# Designing a minibinder for a bacterial RNase P protein

The target is the protein component of ribonuclease P, the enzyme that trims the 5′ ends of precursor tRNAs, from a Bdellovibrionales bacterium. The site spans helices, strands and loops, mixing hydrophobic side chains with many arginines.

Target sequence: MVSDSQKRLKSLRSRSDFLEISRTGSQIKPCGWLILAHRQNTLREIRCGWTIPRYVGGAVVRNRLRRWCREYFRTHSSLRRKSLDINIIFRRREKGFYKNVEREELYSCLDRAVGKLARKTK

Starting binder, 66 residues: SEEEKLKKLKELAKTLEPDDLFVEFLISGIVHKDLLKLMKEDEIVGEKMREGYKNIADDIPPDFFQ

A model of the two together, with the target as the first chain:
């Protein structure tokens, strides 16, 4: 049997998915450069979207951050079964900030967000 | 209130870059119908929101403003 961590992570699919998170969801700000916006869905599985504006950096930097985020949530087995839509939003920082972010820094920030999320969504 | 959120977005549009304005909308809680109305009524908001969307479109579905 394929483990949950090896199954394809589902994405937010429609504009209404993003808009419902914006309109009715809640926000966690686990560090100075990320917002985890979230709302409950009815699907018994997590769906993930990203908001990575061009102020974050060029395509290489943005794609790297996107891959790291996708990998993080793909392998987080306890969270994958929750009925949860999330949008990871990258905030503006000074030039070069995101080029120098390490995977461990991102994952530490995500761990903090997920910890707060788990307490809210039991 | 919704009116206060819309006034804030309109004021921010005067100084924020398009990417920043779009993010401000995504975290604002503004009802989509009210955003669309504001975009039709205020050319600066309309132009910046559409440009901000284009700067993020890789990750957000098409037809966001329809």
């Amino acid at each position: 049997m394929v483990s949950d961590s090896q199954k394809r992570l589902k994405s937010l699919r429609s504009r209404s998915d993003f808009l419902e998170i914006s309109r009715t969801g809640s926000q966690i700000k686990p560090c100075g450069w990320l917002i985890l916006a979230h709302r409950q869905n009815t699907l018994r599985e997590i769906r993930c979207g990203w908001t990575i504006p061009r102020y974050v950096g060029g395509a290489v930097v943005r794609n790297r951050l996107r891959r790291w985020c996708r990998e993080y949530f793909r392998t987080h087995s306890s969270l994958r079964r929750k009925s949860l839509d999330i949008n990871i939003i990258f905030r503006r920082r000074e030039k070069g900030f995101y080029k120098n972010v390490e995977r461990e820094e991102l994952y530490s920030c995500l761990d903090r967000a997920v910890g707060k999320l788990a307490r809210k969504t039991k | 209130s919704e009116e206060e959120k819309l006034k804030k977005l309109k004021e921010l549009a005067k100084t924020l870059e398009p990417d920043d304005l779009f993010v401000e909308f995504l975290i604002s809680g503004i009802v989509h119908k009210d955003l669309l109305k504001l975009m039709k009524e205020d050319e600066i908001v309309g132009e910046k929101m559409r440009e901000g969307y284009k700067n993020i479109a890789d990750d957000i579905p098409p037809d966001f403003f329809q």

All structures here are computed, and every binding outcome is a prediction drawn from them rather than a measurement. Each candidate is built from and compared with the reference, the best design so far.

## The tail and helix 2

The first candidate is Q66E, at the binder's C-terminus, where Q66 makes a backbone hydrogen bond with target R15. With Q66E in place, the binder is predicted to bind about as well, so the reference stays. E66 keeps the bond, which probably depends little on the side chain.

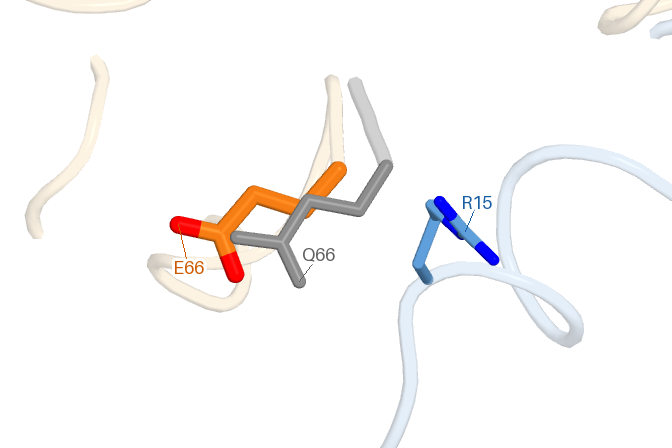
Q66E beside target R15, with the old side chain gray, the new one orange and target residues blue. The close-ups each come from a single predicted structure, whose polar contacts are dashed; the text counts only contacts that most of the models share.

E17W/V23N/G29Y/Q66E combines that substitution with changes in and around helix 2. Binder V23 packs against target I89, while binder E17 grazes target R92 and binder G29 grazes target S22 and R23. Should this set be adopted, the target is expected to be held far more weakly. No reliable complex emerges. A polar asparagine may suit I89 poorly, but the new aromatics could also be responsible.

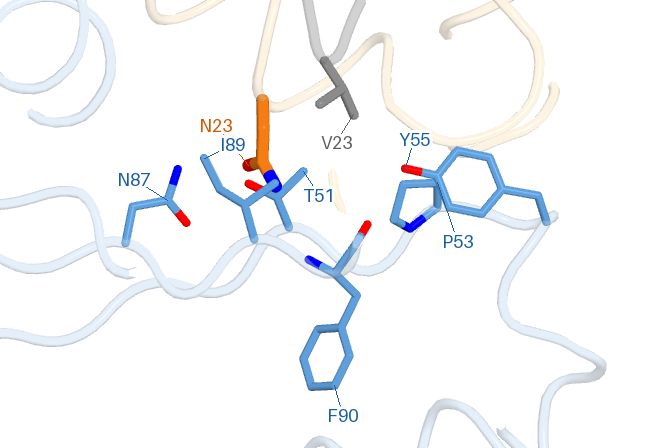
V23N laid onto the reference pose, near target P53, Y55 and I89.

L26K replaces a helix 2 leucine that packs against target T51 and makes a backbone hydrogen bond with target S22. Under L26K, predicted affinity goes down. The bond survives but the packing does not, and neighboring binder F25 loses its contacts with target L19 and S22. A charged side chain probably fits badly in this partly hydrophobic spot.

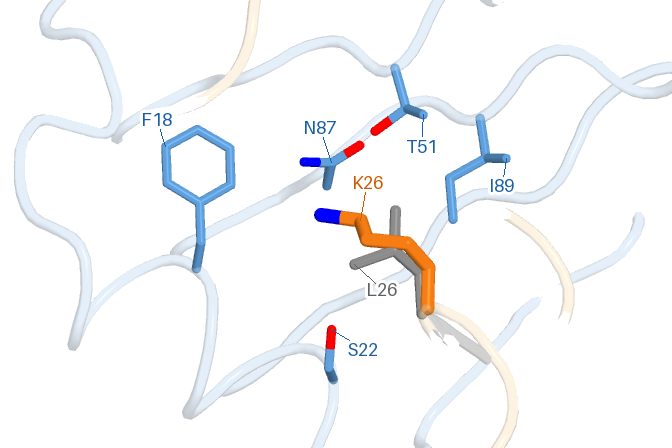
L26K among target F18, S22, T51 and I89.

D19R alters a helix 2 aspartate that rests on target P53 and Y55 and hydrogen-bonds to the backbone of target R54 and Y55. With D19R in place, modeled binding is much worse, and the binder has no dependable pose. Arginine likely cannot accept those hydrogen bonds, and it brings positive charge close to target R54.

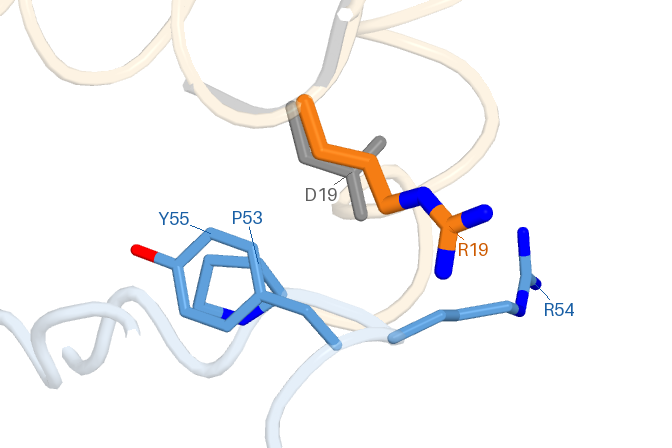
D19R beside target P53, R54 and Y55.

## Helix 4 and the loops

I60F sits in the loop after helix 4, where binder I60 packs against target F18. Should I60F be adopted, the target is predicted to be held more tightly, and this candidate becomes the reference. F60 touches both F18 and T51 of the target, suggesting that the ring fills space isoleucine leaves open. The gain comes even though binder D58 loses its salt bridge to target R62.

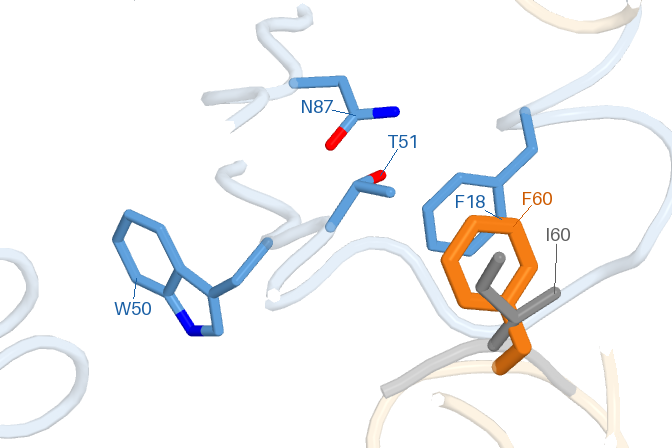
I60F with target F18, W50 and T51.

I56M changes a helix 4 residue that lies against target P53. Under I56M, computed affinity goes up, and the substitution joins I60F in the reference. M56 keeps P53 and also reaches target T51, probably because methionine is longer and more flexible. Binder D19 gives up its hydrogen bond to target Y55 but keeps the one to R54.

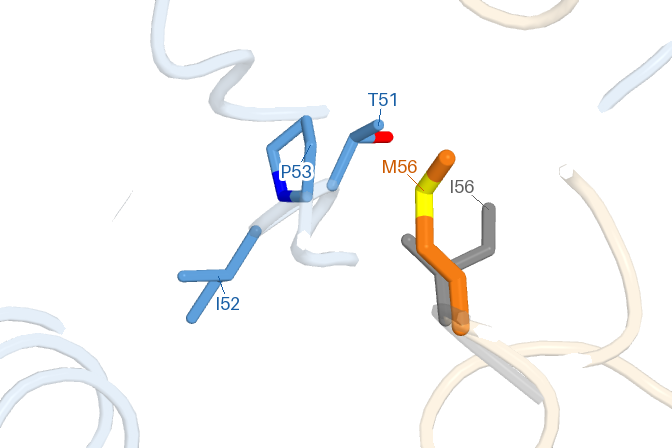
I56M beside target T51, I52 and P53.

V31I enlarges a binder loop residue that only brushes target R23. With V31I in place, predicted binding is about the same, and the reference keeps valine. Isoleucine makes equally glancing contact, so the extra carbon seems to find little to bury.

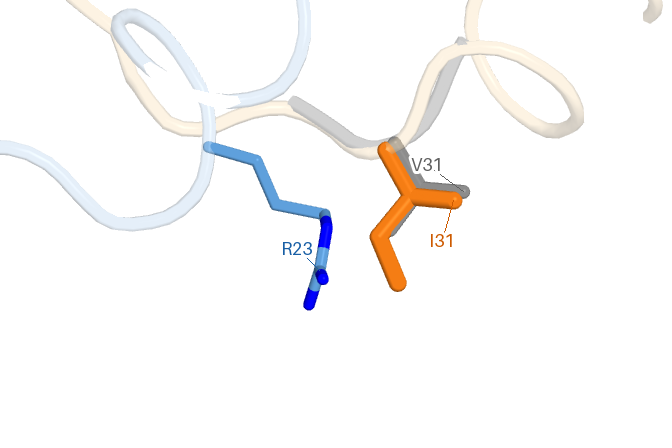
V31I near target R23.

## Helix 2 and its surroundings

D19E/G29W/H32G/F60I includes a return to isoleucine at binder position 60, where F60 touches target F18 and T51. Binder D19 meets target P53, R54 and Y55, G29 skims target S22 and R23, and H32 rests on target R15 and L19. Should these be adopted, the modeled hold on the target becomes far weaker.

E19 forms a salt bridge with target R54, and W29 packs against target S22 and R23. However, G32 makes no lasting contact, I60 misses T51, and E19 lacks the backbone bond to R54. Those losses may outweigh the gains, though no single substitution can be blamed.

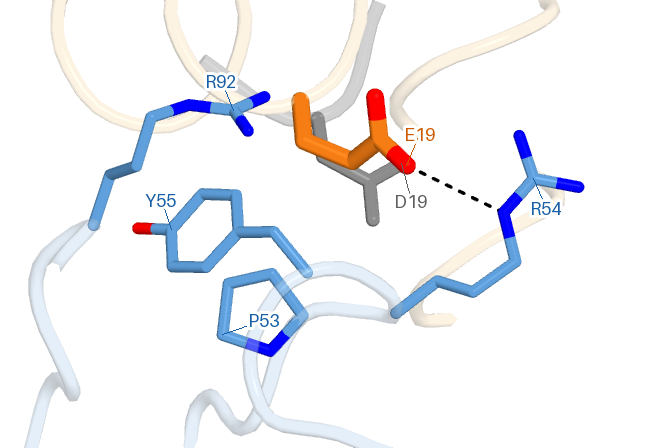
D19E with target P53, R54, Y55 and R92.

L26W puts tryptophan in place of the binder leucine that contacts target S22 and T51. Under L26W, predicted affinity drops sharply. W26 packs against target F18 and I89 instead, while binder F25 loses target L19 and S22, and binder F64 loses target R15. The ring is probably too bulky to fit without displacing its neighbors.

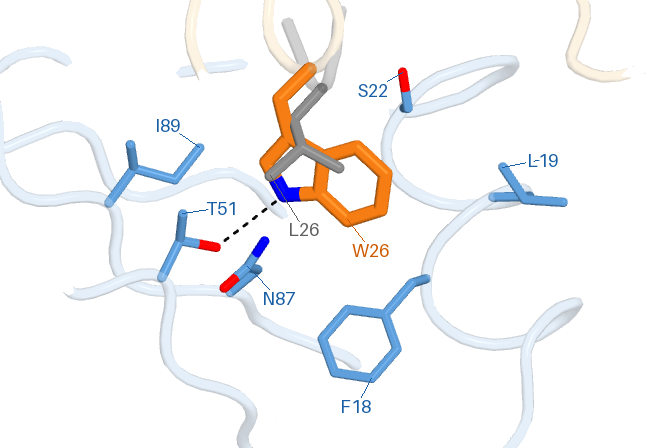
L26W among target F18, S22, T51 and I89.

D19Q removes the charge from the binder aspartate that packs on target P53 and Y55 and bonds to the backbone of R54. With D19Q in place, the binder is expected to bind about equally well, leaving the reference unchanged. Q19 keeps the packing and hydrogen-bonds to the backbone of both R54 and Y55, although binder I27 loses its bond to target Q27. Hydrogen bonding therefore seems to matter more at position 19 than negative charge.

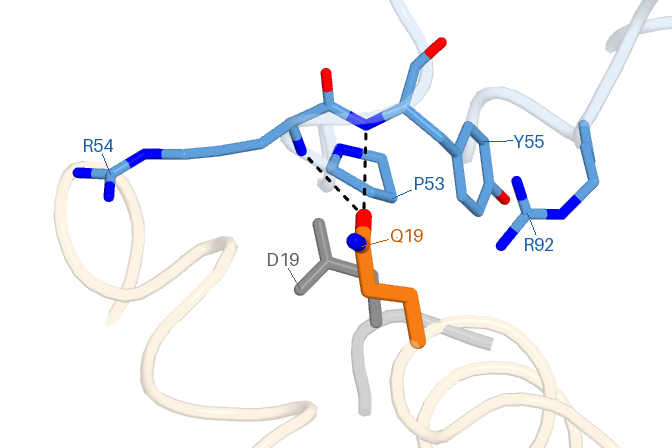
D19Q beside target P53, R54 and Y55.

## Helix 4 at target R54

N55V swaps out the binder asparagine that lies against target R54. Should N55V be adopted, the target is predicted to be held more weakly, so the reference stays. V55 still packs there, and new salt bridges join binder D19 to target R92 and binder E51 to target R54. The contacts do not explain the decline.

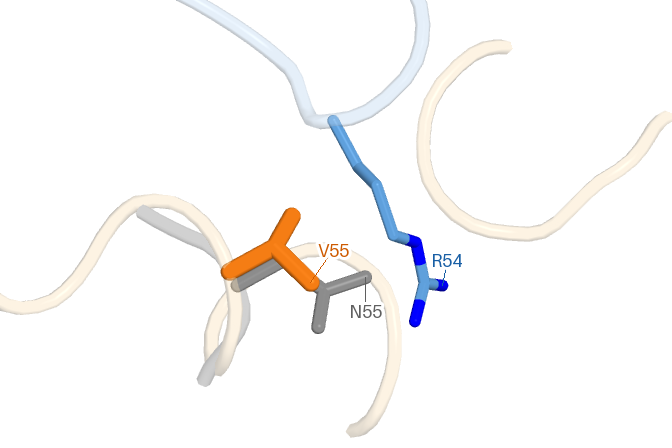
N55V against target R54.

N55Q keeps the amide of that same R54-facing residue and lengthens it by one carbon. Under N55Q, modeled affinity goes down, and this too is set aside. Q55 still touches R54, while binder D19 trades its backbone bond to R54 for one to target Y55 and a salt bridge with target R92. Since valine and glutamine both fall short, asparagine's particular size and shape may matter.

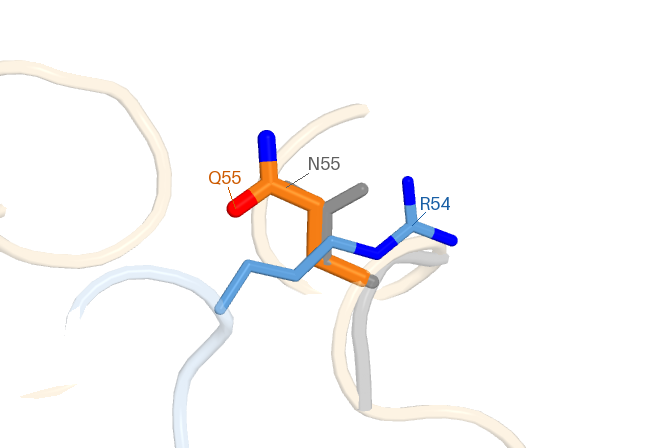
N55Q against target R54.

## Across the binding face

D19E/V23Y/M56K/F60Q changes both sides of the binder's interface. Binder D19 meets target P53, R54 and Y55, V23 meets I89, M56 meets T51 and P53, and F60 meets F18 and T51. With these in place, predicted binding is far worse, and no trustworthy pose results. Making positions 56 and 60 polar plausibly undoes their hydrophobic packing, but the other substitutions may contribute.

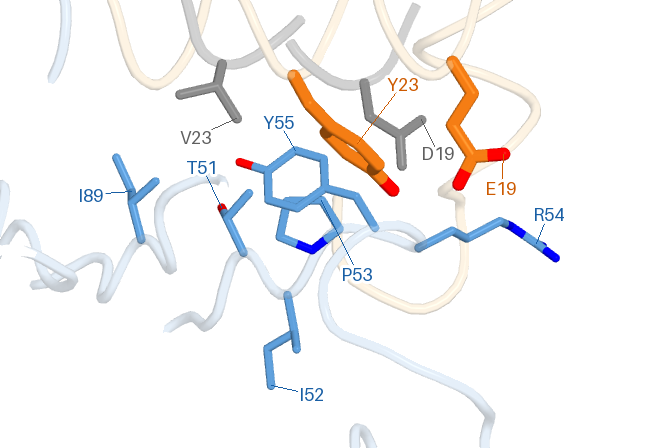
V23Y and D19E near target P53, R54, Y55 and I89.

L26S/P61Y/F64E/Q66W alters binder L26, which contacts target S22 and T51, along with much of the tail. There, P61 rests on target S14, R15 and F18, F64 rests on R15 and L19, and Q66 bonds to R15. Should this set be adopted, the expected hold on the target weakens greatly. S26 no longer reaches T51, Y61 only skims R15, and E64 and W66 make no persistent contact. Lost packing in both regions is the likely cause.

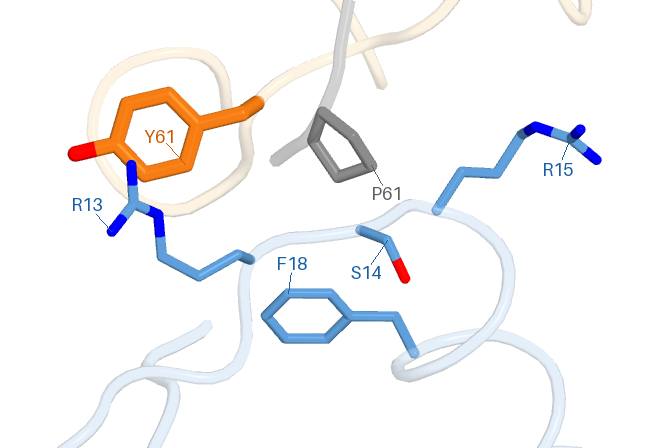
P61Y beside target S14, R15 and F18.

E17S/D19P/L26I/D59Q involves binder D59, which packs on target W50 and forms a salt bridge with target R66. Binder E17 brushes target R92, D19 meets target P53, R54 and Y55, and L26 meets target S22 and T51. Under these substitutions, computed affinity falls steeply.

S17 gains a hydrogen bond to R92, but P19 retains only Y55, I26 misses T51, and Q59 leaves W50 and R66 for target I52. Binder V23 also loses target I89. The damage may be shared among several positions.

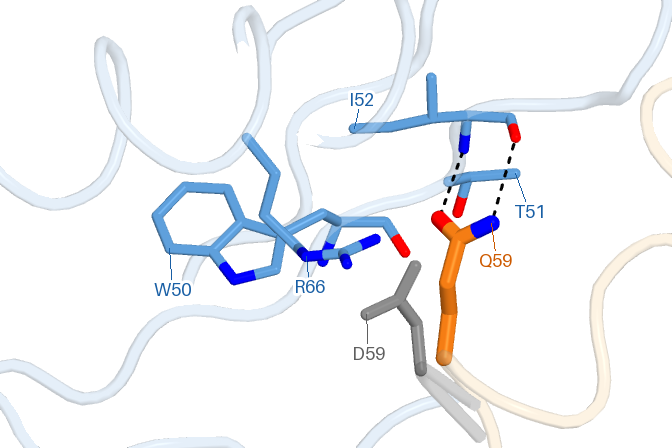
D59Q with target W50, I52 and R66.

D19F/I27V/D63E/Q66N again changes the binder aspartate beside target P53, R54 and Y55. Binder I27 packs on target Q27 and I35 and has a backbone bond with Q27, while binder D63 and Q66 make backbone bonds with target R15. With this set in place, the binder is predicted to bind much worse, and its placement is uncertain. Phenylalanine cannot supply aspartate's hydrogen bond, which makes D19F a suspect, though it is not isolated here.

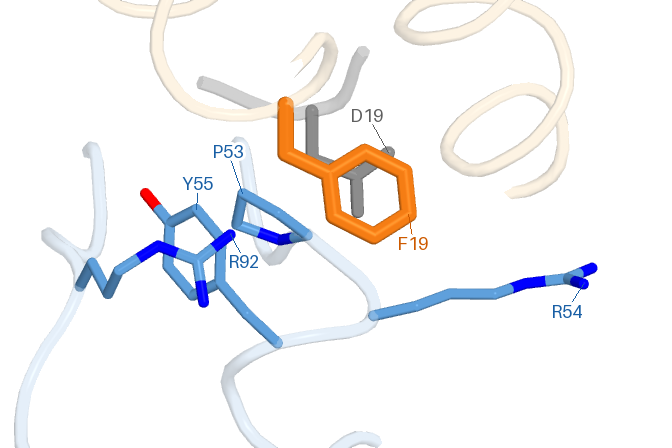
D19F beside target P53, R54 and Y55.

K7E/D20E/F25Y/D58E spans helices 1, 2 and 4. Binder K7 and D58 have no stable target contact in the reference. Binder D20 packs on target Y55 and R92 and forms a salt bridge with R92, while F25 rests on target L19 and makes a backbone bond with S22. Should these be adopted, the target is predicted to be held more tightly, and the candidate becomes the reference.

E58 forms salt bridges with target R62 and R66, and E20 preserves the aspartate's contacts. Y25 keeps L19 but loses the S22 bond, while binder G29 gains one. E7 stays out of contact. Glutamate's longer reach at position 58 is an appealing explanation, but the credit belongs to the set.

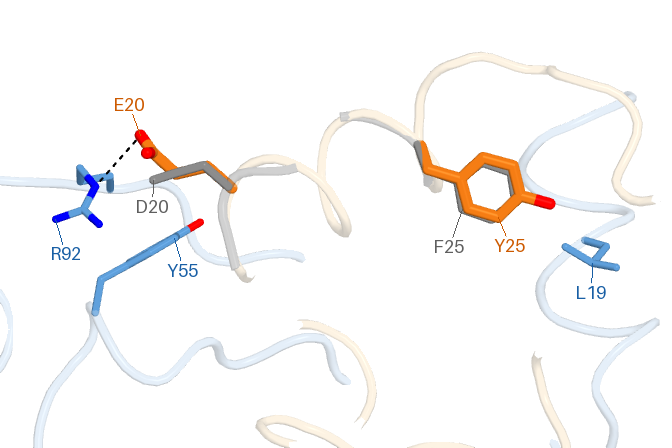
D20E and F25Y with target L19, Y55 and R92.

## The assembled interface

The best design carries K7E/D20E/F25Y/I56M/D58E/I60F. It is predicted to bind far better than the starting binder, with a confidently modeled interface.

Final sequence: SEEEKLEKLKELAKTLEPDELFVEYLISGIVHKDLLKLMKEDEIVGEKMREGYKNMAEDFPPDFFQ

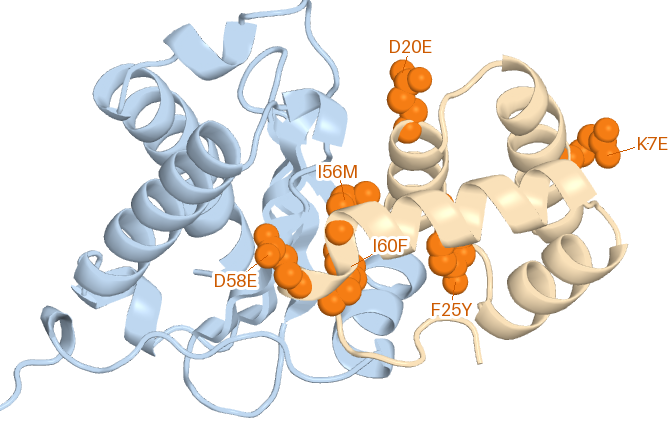
The final complex, with the target pale blue, the binder pale orange and side chains that differ from the start as orange spheres.

## What this target wants

The predictions favor well-fitted hydrophobic side chains around target F18, T51 and P53: phenylalanine at binder position 60, methionine at 56 and leucine at 26. Lysine or tryptophan at 26 is best avoided. Binder V23, I27, H32, P61 and F64 supply further packing and look worth keeping, though they change only in combinations.

Near target R54, the models prefer asparagine at binder position 55 and a hydrogen-bond acceptor at 19, where aspartate or glutamine serves and arginine is strongly disfavored. Acidic residues at binder positions 20, 58 and 59 pair with target R92, R62 and R66 in the best design. Conservative changes at binder positions 31 and 66 make little predicted difference, and added contacts are a poor guide when existing packing is lost to make them.